# Side-chain swaps in a minibinder against the ribonuclease P protein

The target was the protein component of bacterial ribonuclease P, the enzyme that trims the 5′ leader from precursor tRNA. Its site comprised an exposed β-strand edge, nearby loops and the face of an adjoining helix.

Target sequence: MKKLAKLSRSEDFATVRRRGTSWADRDIVLIASPRVDGNIELSSRCGFVVSRRVGNAVLRNRCKRRMRESAKSFNISNGHDIVFIARENLSRATFGRIQDSMSTLLLSAGLVVEKDIHEEN

Starting binder, 64 residues: MSKIIKTETVTIEGVPIIIETRENGTVDLNIKTEDGNLLLYYIIDSEKELPEGIKAMLEVFRAD

Predicted starting complex, target first:
């Protein structure tokens, strides 16, 4: 059963944001570094942040859930800590647009092992 | 990923920005350290978007 590994400690979020490399488009910022706990053989961990400019807590929680659901569809390489940050207008995006953005950023970062969900045949 | 067919470098407000155009028309903007390590990679749909894309990339860069 594939479960998306979770980056949950605030210190770990801060370390990734400080030391990580960034990939972005108009919808999402992806920040990645090697796992901060040093366990590079383990699954990558994902954390989700939503800009306060997106709106109220309901809208931000919805964006977070939709990003998390999108992330589950990718076969992410082991050994990284990854933070996804929703930029201002993502709450208005279709699920497909969120998937396209994540796919492009993950591929550009070299973090996917296989084809993304949109290019499957 | 689509193949890079053109690479240019411009310096804006002291920041060297590497502009890579891909065969499929998308454009990647890169900011690197003095040692050549990638700091920020920003993706836009086409060269038409370069002015707005550079502005947006610098906003992301400065927020970090």
């Amino acid at each position: 059963m594939k479960k998306l590994a979770k980056l949950s400690r605030s210190e770990d979020f801060a370390t990734v944001r400080r030391r990580g490399t960034s990939w972005a488009d108009r919808d999402i910022v992806l920040i990645a570094s090697p796992r901060v706990d040093g366990n590079i053989e383990l699954s990558s961990r994902c954390g989700f942040v939503v800009s306060r400019r997106v709106g109220n807590a309901v809208l931000r929680n919805r964006c977070k859930r939709r990003m998390r659901e999108s992330a589950k569809s990718f076969n992410i390489s082991n050994g990284h800590d990854i933070v996804f940050i929703a930029r201002e207008n993502l709450s208005r995006a279709t699920f497909g647009r969120i998937q396209d953005s994540m796919s492009t950023l993950l591929l550009s970062a070299g973090l996917v092992v296989e084809k993304d969900i949109h290019e499957e045949n | 990923m689509s193949k890079i067919i053109k690479t240019e470098t411009v310096t804006i407000e002291g920041v060297p920005i590497i502009i890579e155009t891909r065969e499929n028309g998308t454009v990647d903007l890169n900011i690197k350290t003095e040692d050549g390590n990638l700091l920020l990679y920003y993706i836009i749909d086409s060269e038409k978007e370069l002015p707005e894309g550079i502005k947006a990339m610098l906003e992301v860069f400065r927020a970090d």

All structures and outcomes described here were computed, so they are plausible predictions that no measurement has checked. Each trial was made on, and compared with, the best design so far, called the incumbent. Residues belong to the binder unless marked as the target's.

In the starting model, the binder's fourth strand paired with the target's strand edge, with L39, Y41 and I43 making backbone hydrogen bonds along target S22 and A24. Side chains from this strand, the preceding loop and the binder's helix packed around the pairing.

## The chain ends and the pairing strand

Trial 1 was M1->Y, which on this prediction would make binding weaker. M1, in the N-terminal loop, had only grazed target L107 and S108, and with tyrosine the binder could not be placed reliably. A rigid ring may have fitted beside the target helix less easily than flexible methionine. M1 stayed.

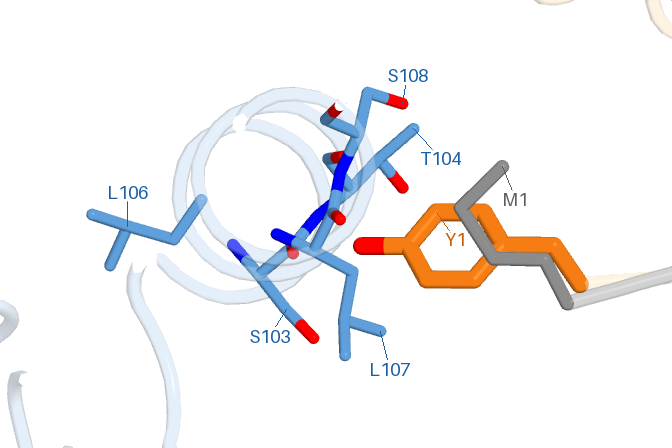
M1->Y overlaid on the earlier pose near target L107 and S108, with the old side chain gray, the new one orange and target residues blue. Each close-up shows one of several predicted models, with close polar atoms joined by dashes; some don't hold up in repeat predictions, and the text doesn't count them.

In trial 2, the modelled interface after Y41->V was plausibly less stable. Y41 had bonded through its backbone to target S22 and A24 while resting against target W23 and S108. The variant had no dependable pose and was dropped. Valine suits strands, but was probably too short to reach across to the target helix.

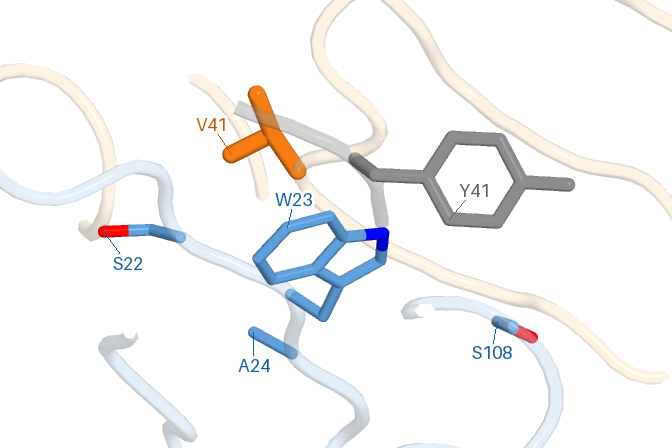
Y41->V overlaid on the earlier pose, with target S22, W23, A24 and S108.

Note on trial 3, D64->Q: predicted binding went up sharply. The C-terminal aspartate had scarcely reached target S22, whereas glutamine hydrogen-bonded to it. The longer, neutral side chain, able to both donate and accept hydrogen bonds, plausibly suited that serine better. This variant became the incumbent.

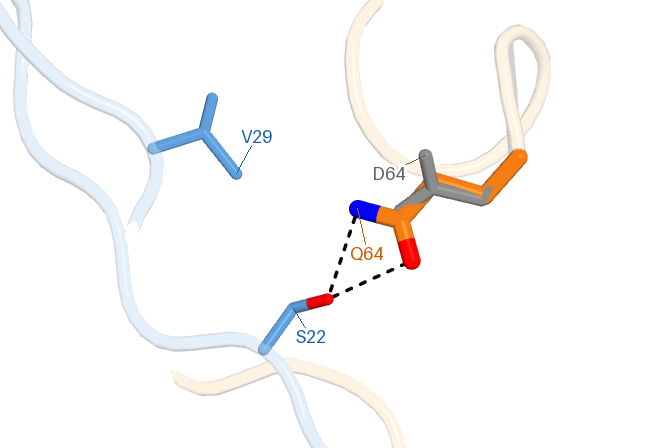
D64->Q with target S22 and V29.

For this binder, trial 4's Y42->D/I43->S was predicted to hinder binding severely. Y42 had lain against target A24 and D25 and hydrogen-bonded to target R87, while I43 paired with the backbone of target A24. No convincing complex emerged, and the pair was discarded. Repulsion from target D25 or a less stable strand could have contributed, but the two swaps were not separated.

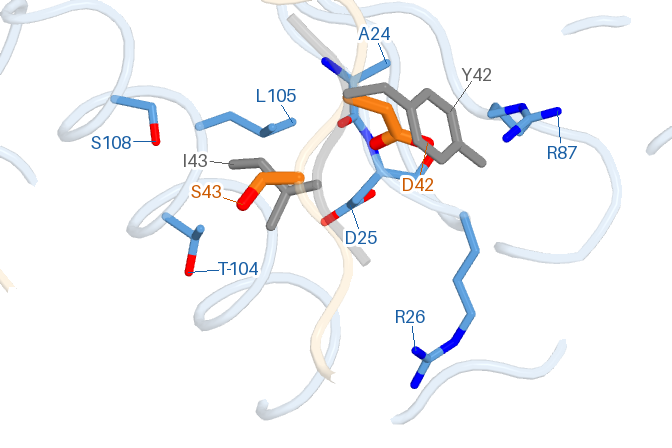
Y42->D/I43->S overlaid on the earlier pose, with target A24, D25, R87 and T104.

## Behind the contact surface

Trial 5 introduced T26->Q/M57->A, and the result was an improvement in computed binding. Neither position, in the binder's third strand and helix respectively, held a lasting target contact before or after. The contacts therefore did not explain the gain, and neither swap could be credited alone. Both entered the incumbent.

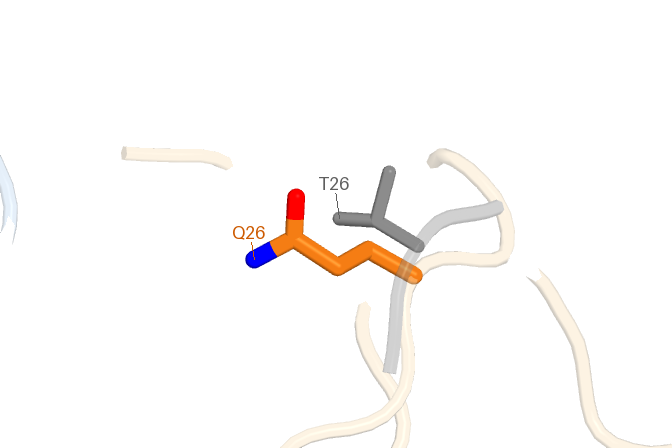
T26->Q, with no target residue close enough to draw.

## The pairing strand and its neighbours

Trial 6 modelled L38->H, which appeared to impair binding greatly. From the loop before the strand, L38 had made a backbone hydrogen bond to target T21 and nestled against target T21 and W23. Histidine left the binder without a reliable placement, perhaps because a polar ring covered the tryptophan less well than a nonpolar chain. L38 was kept.

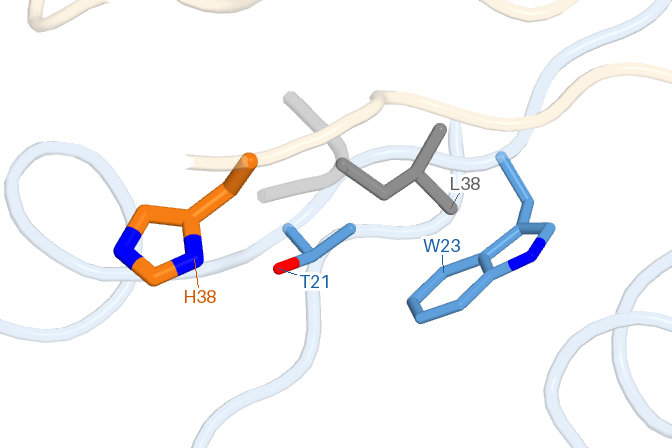
L38->H overlaid on the earlier pose, with target T21 and W23.

Trial 7 was L40->R/Y42->T, which on this prediction would make binding much weaker. L40 had leaned on target S22, and Y42 had engaged target A24, D25 and R87. The pose then shifted: R40 paired with the backbone of target S22 and A24 and touched target W23, while T42 paired with target A24. L38 left target T21 and W23 to pair with target S22, and N37 reached target R19 and G20. The strand had apparently slipped in register, so the new hydrogen bonds came at the expense of the original fit. Neither swap was kept.

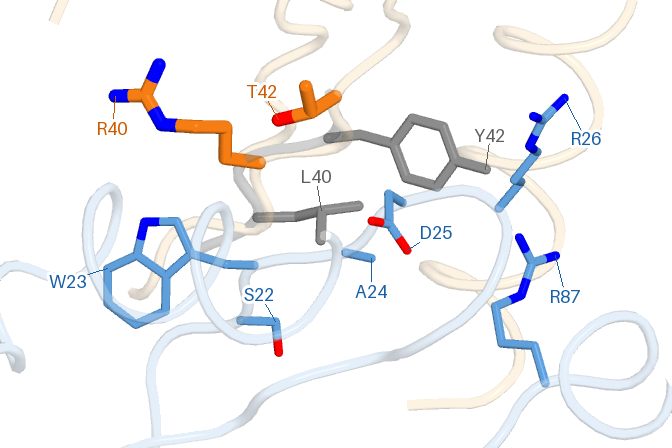
L40->R/Y42->T with target S22, W23, A24, D25 and R87.

In trial 8, the modelled interface after Y41->K/A56->D was plausibly far less stable. Y41 had spanned target W23 and S108, and A56, in the binder's helix, had just brushed target R87. The variant gave no trustworthy pose and was set aside. Although aspartate near an arginine can form a salt bridge, either new charge may have been hard to accommodate here.

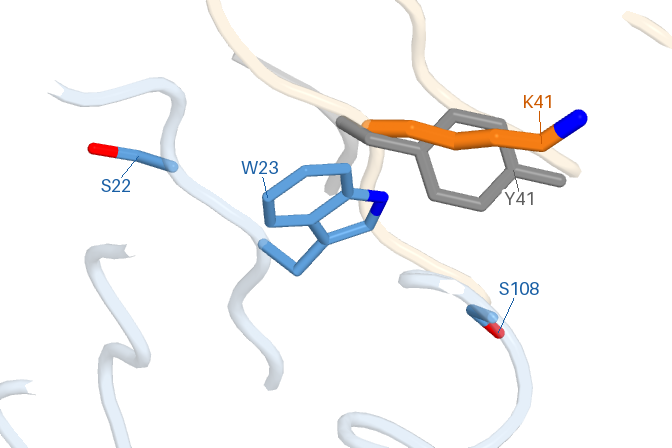
Y41->K overlaid on the earlier pose, with target S22, W23 and S108.

Note on trial 9, Y41->R/A56->S: predicted binding went down steeply. The binder adopted a different pose, in which R41 lay against target F13 in place of tyrosine's contacts with target S22, W23, A24 and S108. Position 56 lost its faint contact with target R87. This pair alone could not show which swap was responsible, and the incumbent stood.

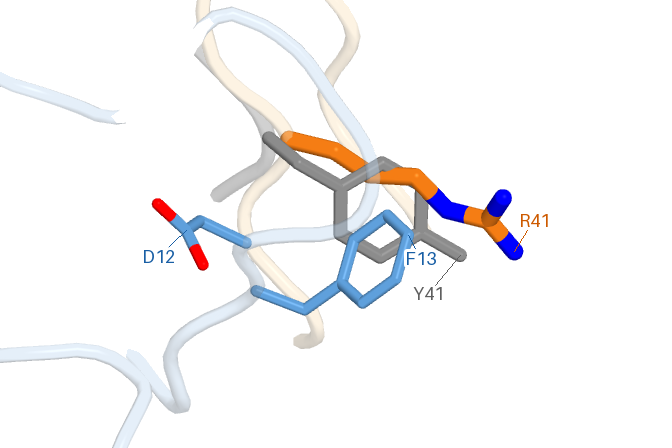
Y41->R with the old binder laid onto the new pose, beside target D12 and F13.

For this binder, trial 10's L40->N/I43->V was expected to hinder binding badly. L40 had contacted target S22, and I43 had paired with target A24 while touching target T104. The variant could not be positioned with confidence and was dropped. Both swaps removed nonpolar surface, and asparagine is a poor strand former, so either packing or strand stability may have suffered.

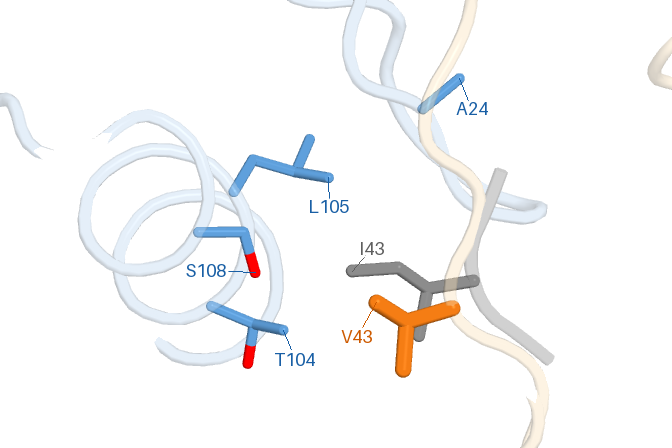
I43->V overlaid on the earlier pose, with target A24, T104, L105 and S108.

Trial 11 introduced Y41->R alone, and the result was an improvement in predicted binding. Arginine kept the backbone bonds to target S22 and A24 and the packing against target W23, and replaced simple contact with target S108 by a hydrogen bond. Nearby, L40 gained contact with target W23, and Y42 bonded to the backbone of target R26. Arginine's long stem plausibly covered the tryptophan while its polar tip reached the serine.

R41 joined the incumbent. Because trial 9 differed from this variant only by A56->S, that swap accounted for the earlier loss, at least alongside R41.

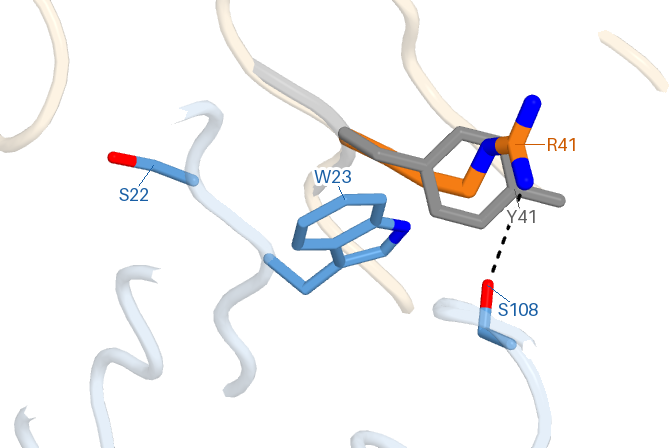
Y41->R with target S22, W23 and S108.

Trial 12 modelled L40->T, which appeared to impair binding heavily. L40 had been resting on target S22 and W23, and with threonine no credible pose was found. Since threonine favors strands, the loss of leucine's reach and nonpolar bulk seemed the likelier cause. That reading also fitted trials 7 and 10, where polar residues took this position. L40 stayed.

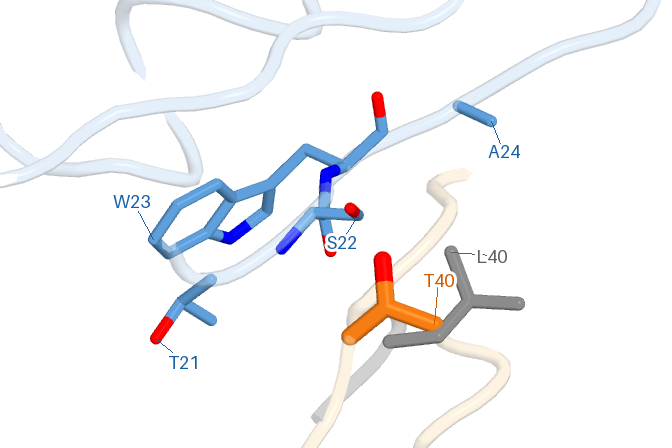
L40->T overlaid on the earlier pose, with target T21, S22, W23 and A24.

Trial 13 was L39->N, which on this prediction would make binding little different. Asparagine preserved the backbone hydrogen bond to target S22, though L40 lost its contact with target W23. Position 39 met the target through its main chain, which probably explained the tolerance. The incumbent retained leucine.

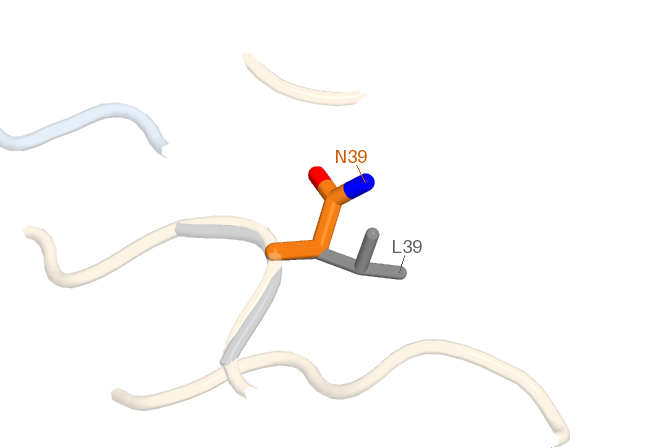
L39->N, with no target residue near enough to be shown.

## The N-terminal loop and the flank of the site

In trial 14, the modelled interface after K3->P was plausibly about as stable as before. Neither residue made a persistent target contact, and the N-terminal loop presumably accommodated proline's restricted backbone. The swap was not carried forward.

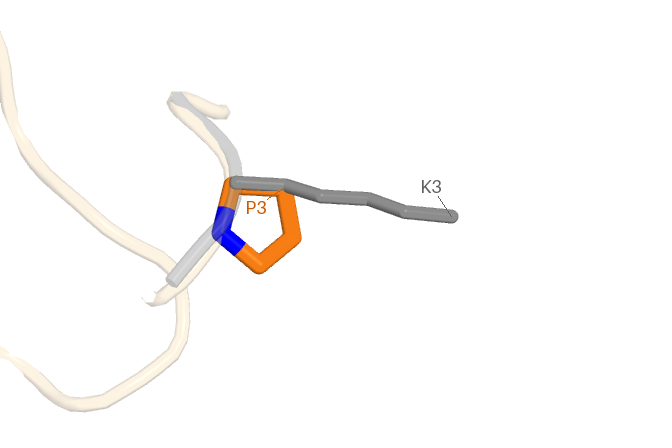
K3->P, with no target residue within drawing distance.

Note on trial 15, Y42->F: predicted binding roughly stayed put. The ring still lay against target A24 and D25, but the hydrogen bonds to target R87 and the backbone of target R26 went with the hydroxyl. V60 meanwhile gained contact with target R87. The ring seemed to matter more than the hydroxyl, although the new packing may have compensated. Y42 remained.

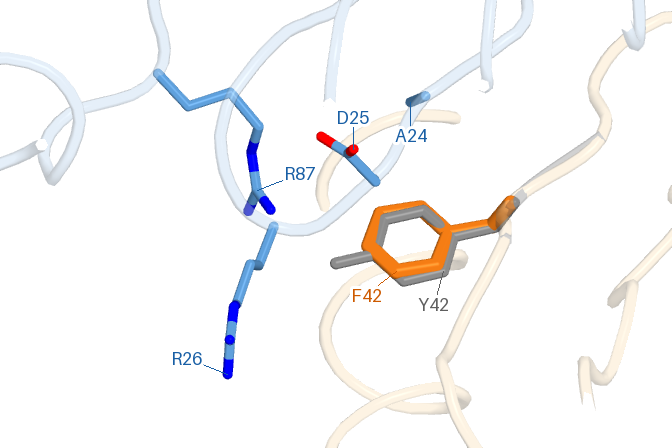
Y42->F with target A24, D25, R26 and R87.

For this binder, trial 16's V60->A was predicted to hinder binding greatly. V60 had reached from the binder's helix to target V29, and the alanine variant found no reliable pose. Trimming the side chain probably left a gap in that hydrophobic contact. V60 was kept.

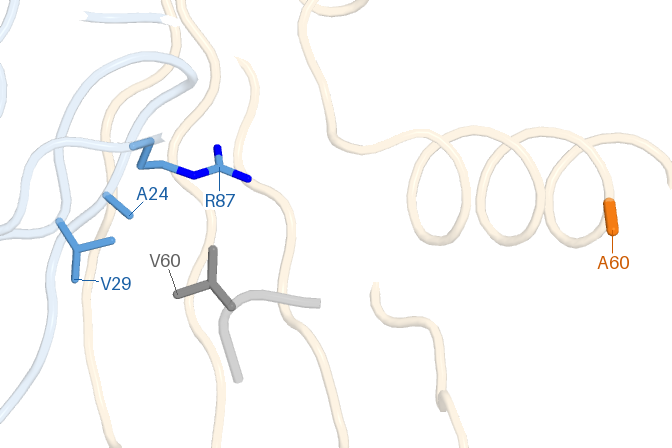
V60->A overlaid on the earlier pose, with target A24, V29 and R87.

## The whole interface

The best design was that of trial 11, carrying T26->Q/Y41->R/M57->A/D64->Q, and its predicted binding was far better than the start's.

Final binder: MSKIIKTETVTIEGVPIIIETRENGQVDLNIKTEDGNLLLRYIIDSEKELPEGIKAALEVFRAQ

Its confidently modelled interface also included M1 against target S108 and salt bridges from E49 to target R26 and from E59 to target R87. Neither glutamate was varied.

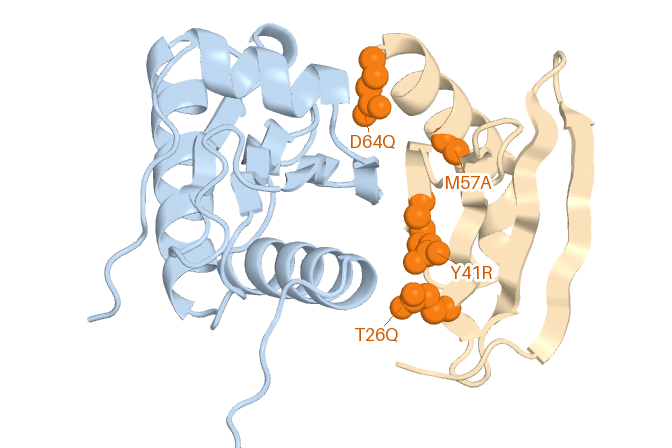
The whole final complex, with the target pale blue, the binder pale orange and side chains that differ from the start as orange spheres.

The predictions favored a binder strand paired in register with target S22 and A24 through positions 39, 41 and 43. Around it they favored nonpolar packing: leucines at 38 and 40 near target W23, an aromatic ring at 42 over target A24 and D25, and valine at 60 against target V29. Isoleucine at 43 was changed only in paired swaps, so its own contribution remained uncertain. Long side chains with polar tips suited the target's serines, with arginine at 41 reaching target S108 and glutamine at 64 reaching target S22.

Positions 3 and 39 tolerated the swaps tried, and the hydroxyl at 42 was dispensable. The predictions argued against shortening 41 to valine or 60 to alanine, polar replacements at 38, 40 or 56, and tyrosine at the N-terminus.